The target was a PRC-barrel domain-containing protein from Phyllobacteriaceae.

Target sequence: MKSMSLVLAAAALASLSNVASAQTSTWVEVDDKTMVAPFNVDADRLEDMDVHNAAGQKIGEIEDVIGTDRAAATALVVDFDDQAGFGDRDDIIVPIERFSLDGVKLVLKDDAATVAAYEVYKD

Starting nanobody, numbered sequentially: QVQLQESGGGLVQAGGSLRLSCAASGSISNIFIMGWYRQAPGKEREFVATITDDGIPNYADSVKGRFTISRDNAKNTVYLQMNSLKPEDTAVYYCAVLARDEGPGYYYRTYWGQGTQVTVSS

The two are predicted to dock like this:
């Protein structure tokens, strides 16, 4: 007689999924002076950096530093160069953990196939 | 435009020391990171050391404890003190900077020097 409780649990999980979806559609630009901990730089410096692939070739630049609030960066908006092999891709939201600051270069770990699945930043 | 001028390379015995210098010049708004890379024959260019404009250094594991990076922000110059040199340190050493110039675009870009040869004989 307890098979009906599985149906209620499934409904509750669906409700939690909706909250997560709403959060990903509401992006804000972080404040210019917000420190971006993985790189130990403020957002203003990061916003104008060239982006490189693992081979050290320039593939684009950072357009914005964004998050779910103005005080915490969680993603970077990348404008990929047309000739970089990422297709006709404008202003893509890339999770911040996919980058590293390798010496004098900001490097994106993901390839074009992985980036194709990322959300476009609209604004 | 940013130009980089390296100096201080040469031939040295194993166990010896060299000090590299690199001066940045041109239309420079800000130099965030200065550093050194090296390339041995038949190998890819590899990271050696960097230093930020507020003085935070970072080193490749292979050089920690032997090399010391420093910079003089007033002179836009970075230094690499290389001690206890080994034959495997033989390479062309490249100065590199992450800098914002005063030109159109106004982006941080990576600039490279021409390189200076370091040869460590056994």

All the structures and binding effects here came from computation rather than experiment.

## Mutant 1

We begin with D53R, which decreased predicted affinity. In the starting nanobody, D53 of CDR2 formed a salt bridge with the target's R45. The mutant could not be placed reliably, plausibly because two positive charges now faced each other. The start remained the working design.

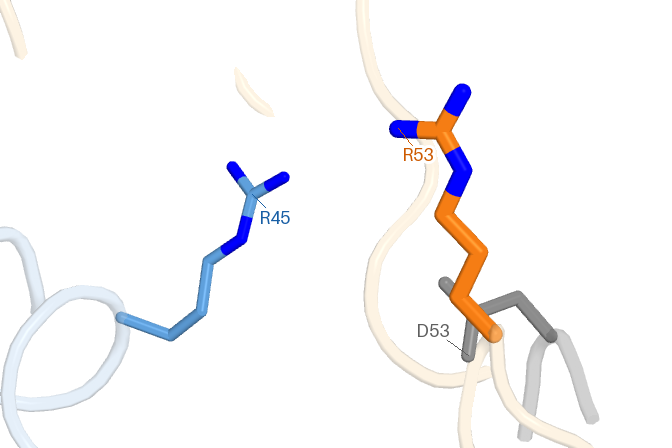
D53R beside target R45, with the old side chain gray, the new one orange and target residues blue. Throughout, dashed lines are the polar contacts of just the one model drawn; only those that persist from model to model count as bonds in the text.

## Mutant 2

L98E was inferior by the score and was dropped. This CDR3 leucine had rested against target M49 and V104, and with glutamate no dependable binding mode emerged. Burying a charge among greasy side chains was probably too costly.

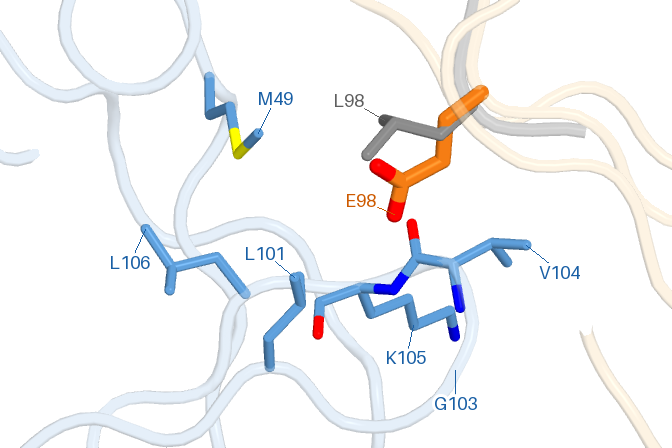
L98E overlaid on the earlier pose, near target M49, L101 and V104.

## Mutant 3

With T110R, predicted affinity fell. The CDR3 threonine had hydrogen-bonded to the backbone of target V104 and packed against V104 and K105. The mutant's placement was uncertain, but a long cation may have been unwelcome beside that lysine. We stayed with the start.

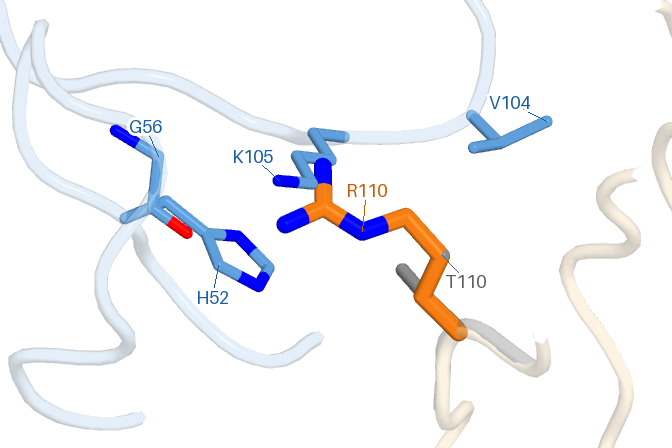
T110R overlaid on the earlier pose, near target V104 and K105.

## Mutant 4

Next came N58R+Y107K+T110I, which increased predicted affinity and became the working design. In CDR2, position 58 went from no stable contact to a hydrogen bond with the backbone of target L101. In CDR3, Y107 had leaned on target D48 and E61, whereas lysine formed salt bridges with D50 and E61, a natural match for this acidic patch.

Binder I110 gave up threonine's hydrogen bond but still packed on target V104 and K105, and binder R100 gained a salt bridge to D44. Because the edits arrived together, none could claim the credit alone.

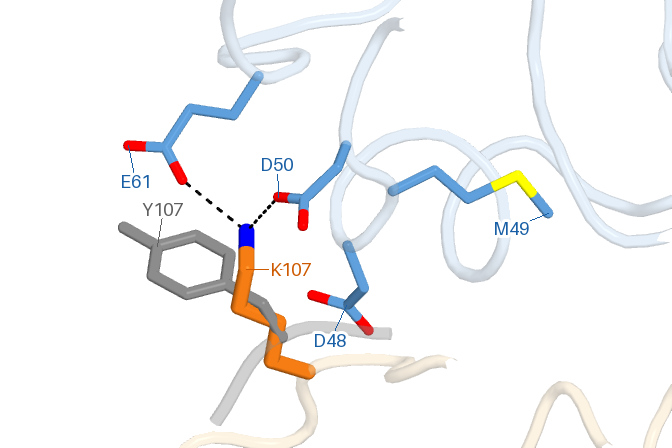
Y107K among target D48, M49, D50 and E61.

## Mutant 5

F32I+G105A+Y108F sharply decreased predicted affinity and was discarded. F32 in CDR1 had covered target V41, R45, M49 and L101. In CDR3, G105 had no steady partner, while Y108 hydrogen-bonded to target R45 and the backbone of D48. No convincing complex was found. Reduced packing at 32, a stiffer loop or the missing hydroxyl could each have contributed.

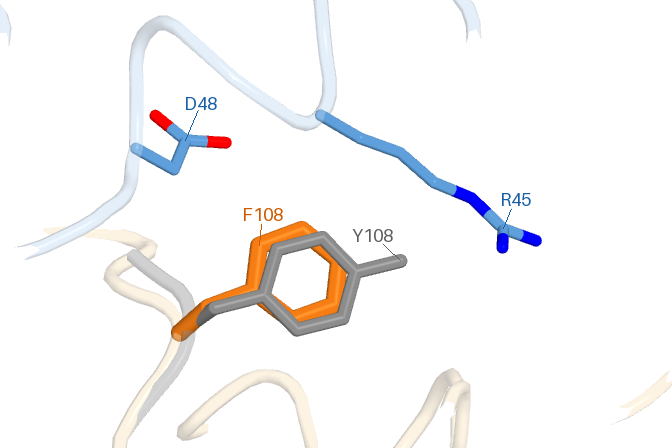
Y108F overlaid on the earlier pose, beside target R45 and D48.

## Mutant 6

D53N+R100A+I110N proved far inferior by the score, so we left it behind. It removed the charges that paired binder D53 with target R45 and CDR3's R100 with target D44 and D48. It also put a polar amide where isoleucine had met target V104 and K105. The pose was unresolved, and any of these losses might have mattered.

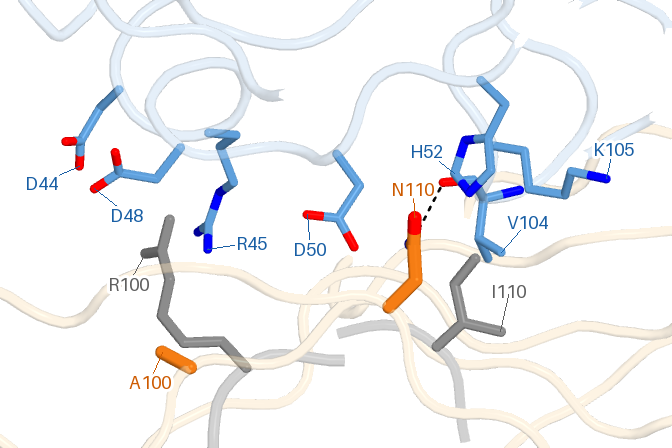
I110N and R100A, with target D44, R45, D48, V104 and K105.

## Mutant 7

For T50F+K107N+Y108D, predicted affinity was essentially unchanged, and the working design stood. In CDR2, phenylalanine extended position 50's packing from target G103 to V104 as well. But N107 lost lysine's salt bridges, and D108 only grazed target D48.

Elsewhere, binder Y37 gained a hydrogen bond to the backbone of target D102 and binder I56 reached N40, while binder F32 and A96 lost packing. Gains may have offset losses, though the contacts did not settle this.

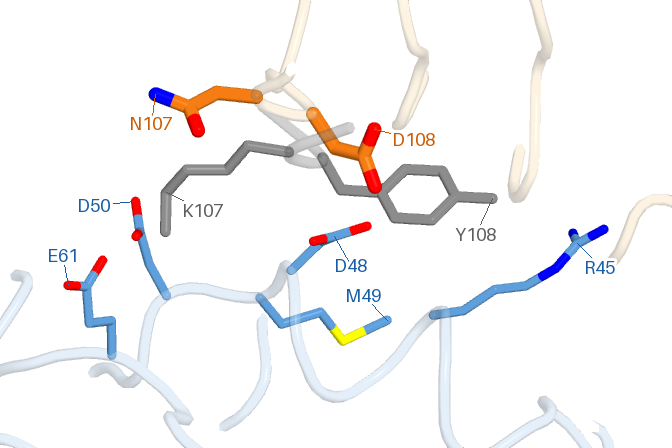
Y108D and K107N near target R45, D48, D50 and E61.

## Mutant 8

F32L decreased predicted affinity and was not kept. Phenylalanine had spanned target V41, R45, M49 and L101, whereas the leucine mutant had no trustworthy pose. Hydrophobicity alone seemed insufficient here, and the broad, flat ring may have mattered.

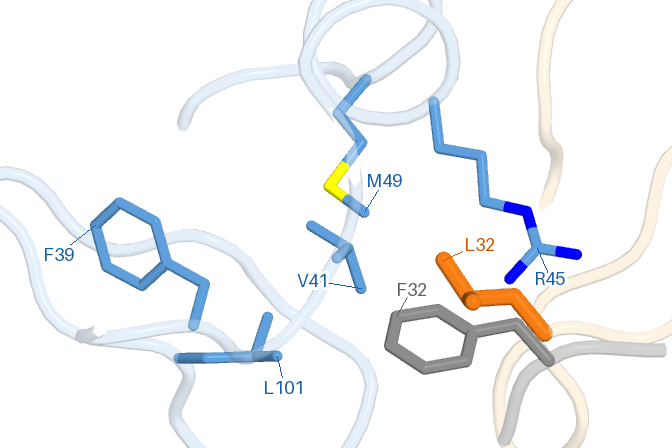
F32L near target V41, R45, M49 and L101.

## Mutant 9

Y108L was superior by the score and took over as the working design. Leucine gave up tyrosine's hydrogen bond to target R45, but it kept the packing on R45 and D48, preserved the backbone pairing with D48 and added M49. A compact, nonpolar side chain apparently fitted well beside that methionine.

The surroundings shifted too. Binder N30 now hydrogen-bonded to target R45, and Y37 to the backbone of D102. Binder K107 packed on target E61, while binder F32 and I33 lost touch with L101.

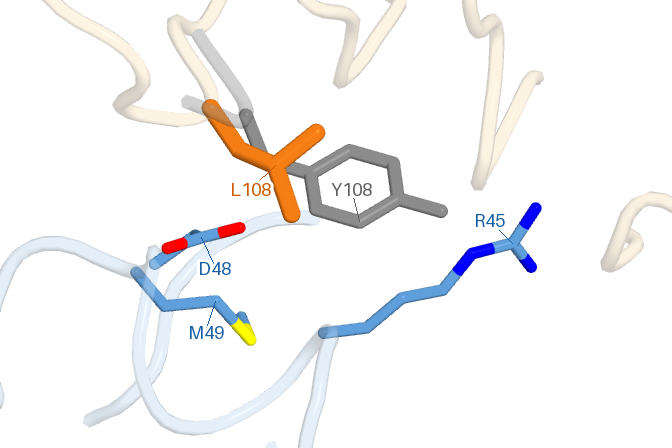
Y108L beside target R45, D48 and M49.

## Mutant 10

With I33W, predicted affinity dropped steeply, and we set the edit aside. This CDR1 isoleucine had sat against target V104. The mutant could not be docked with confidence, perhaps because the indole was too large for the space.

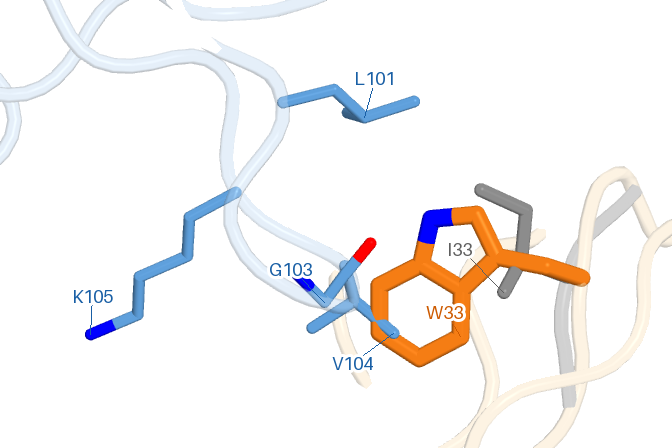
I33W overlaid on the earlier pose, near target L101, G103 and V104.

## Mutant 11

K107R raised predicted affinity and gave us a new working design. By this stage, the lysine was modelled as simply packing on target D48 and E61. Arginine formed salt bridges with D50 and E61 and also packed on E61. Its broad guanidinium group probably spanned the two carboxylates more readily.

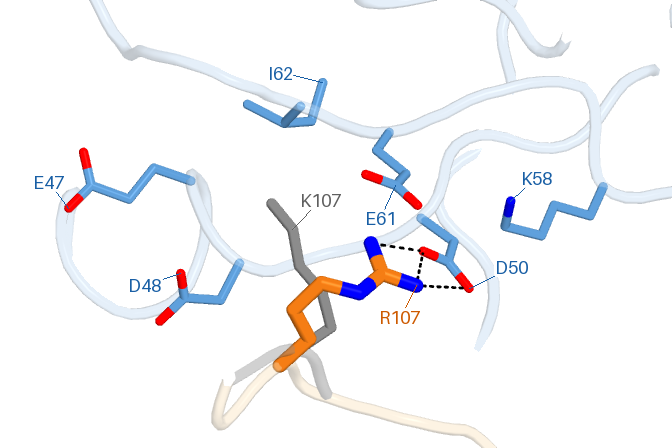
K107R among target D48, D50 and E61.

## Mutant 12

F32L, now on the updated background, was inferior by the score and again rejected. Leucine touched target V41 and R45, just as phenylalanine had. Binder I33 regained target L101, while binder R100 lost its packing on D48. These shifts did not clearly explain the decline, although the result again favored phenylalanine.

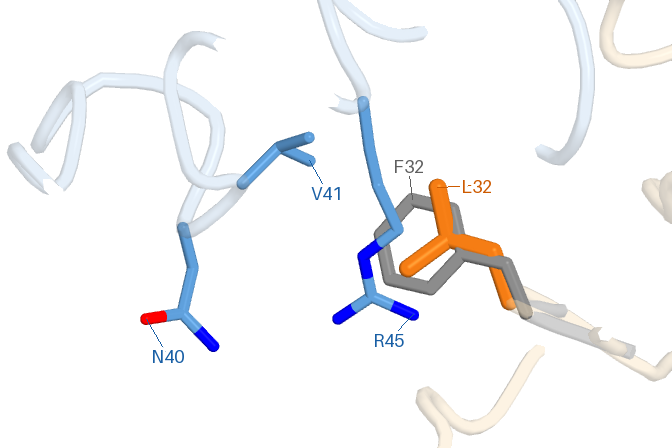
F32L beside target N40, V41 and R45.

## Mutant 13

T52N+I56N+R107K lowered predicted affinity, leaving the working design in place. The two CDR2 positions had lacked steady contacts, and their asparagines merely brushed target N40. Lysine at 107 kept the salt bridge to target E61 and hydrogen-bonded to the backbone of D48, but lost D50. That fitted the earlier preference for arginine, though the other edits could have contributed.

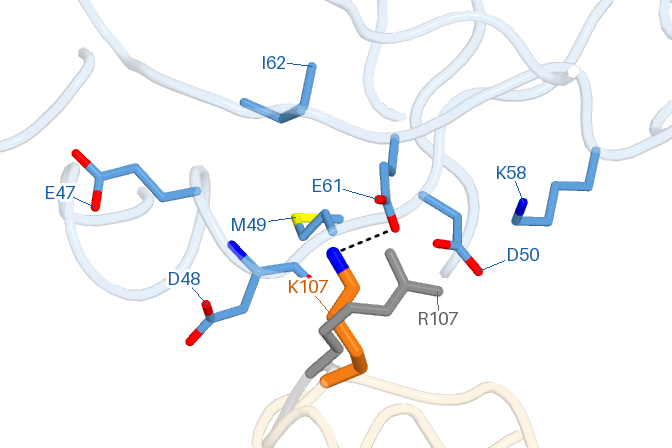
R107K among target D48, D50 and E61.

## Mutant 14

T52N alone was about level by the score and was not adopted. Threonine had no stable partner, and asparagine made only glancing contact with target N40. This suggested that the previous decline came mainly from the edits at 56 or 107.

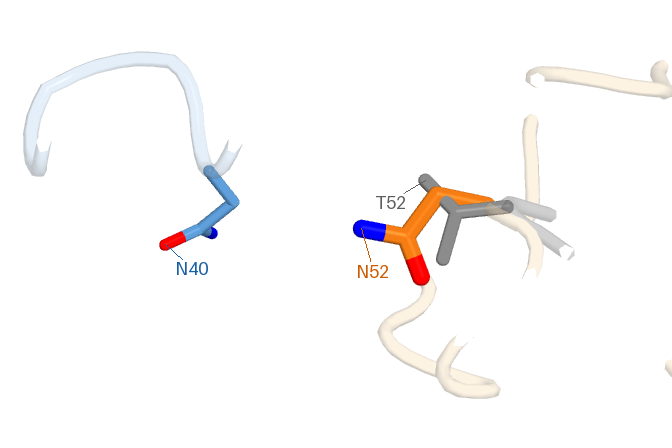
T52N beside target N40.

## Mutant 15

F32Y+I33V+R107L brought a large decrease in predicted affinity and was discarded. It added a hydroxyl to the ring lying on target V41 and R45, shortened the side chain touching V104, and removed the charge that paired with D50 and E61. With no credible pose, we could not apportion the blame.

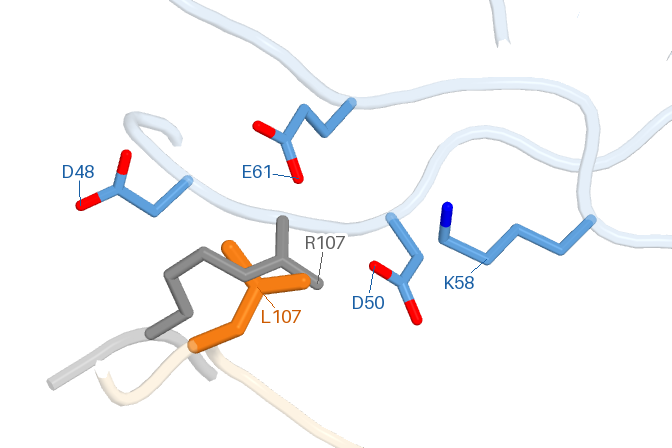
R107L near target D48, D50 and E61.

## What the target wanted

The best design overall was mutant 11, carrying N58R+Y107R+Y108L+T110I relative to the start. It was far superior to the start by the score, although its modelled interface was only moderately confident.

Final sequence: QVQLQESGGGLVQAGGSLRLSCAASGSISNIFIMGWYRQAPGKEREFVATITDDGIPRYADSVKGRFTISRDNAKNTVYLQMNSLKPEDTAVYYCAVLARDEGPGYRLRIYWGQGTQVTVSS

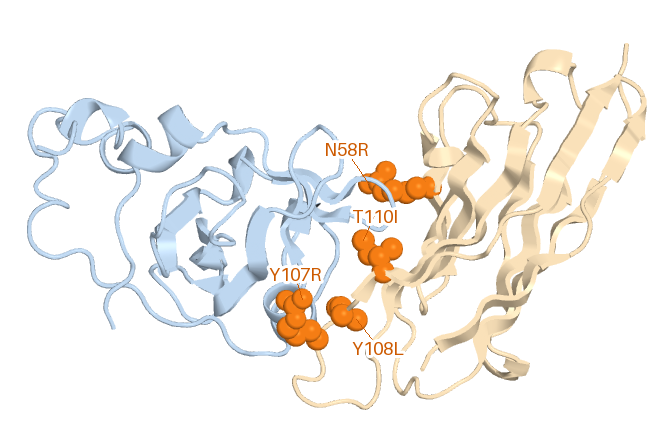
The final complex, with the target pale blue, the binder pale orange and side chains changed from the start as orange spheres.

The predictions favored matching charges on one side of the site. Binder D53 paired with target R45, R100 with D44 and D48, and R107 with D50 and E61. At 107, arginine was preferred to lysine.

Around target G103 and V104, they favored a largely nonpolar surface, supplied by binder I33, F47, T50, A96, L98 and I110, with framework Y37 hydrogen-bonding to the target backbone. They also preferred phenylalanine at binder 32, over target V41 and R45, and leucine at 108, against R45 and M49. Binder R58 had no steady contact in the final model, so its value remained uncertain.

Finally, the predictions argued against a positive charge at binder 53 or 110, an acid at 98, tryptophan's bulk at 33 and trading the ring at 32 for leucine.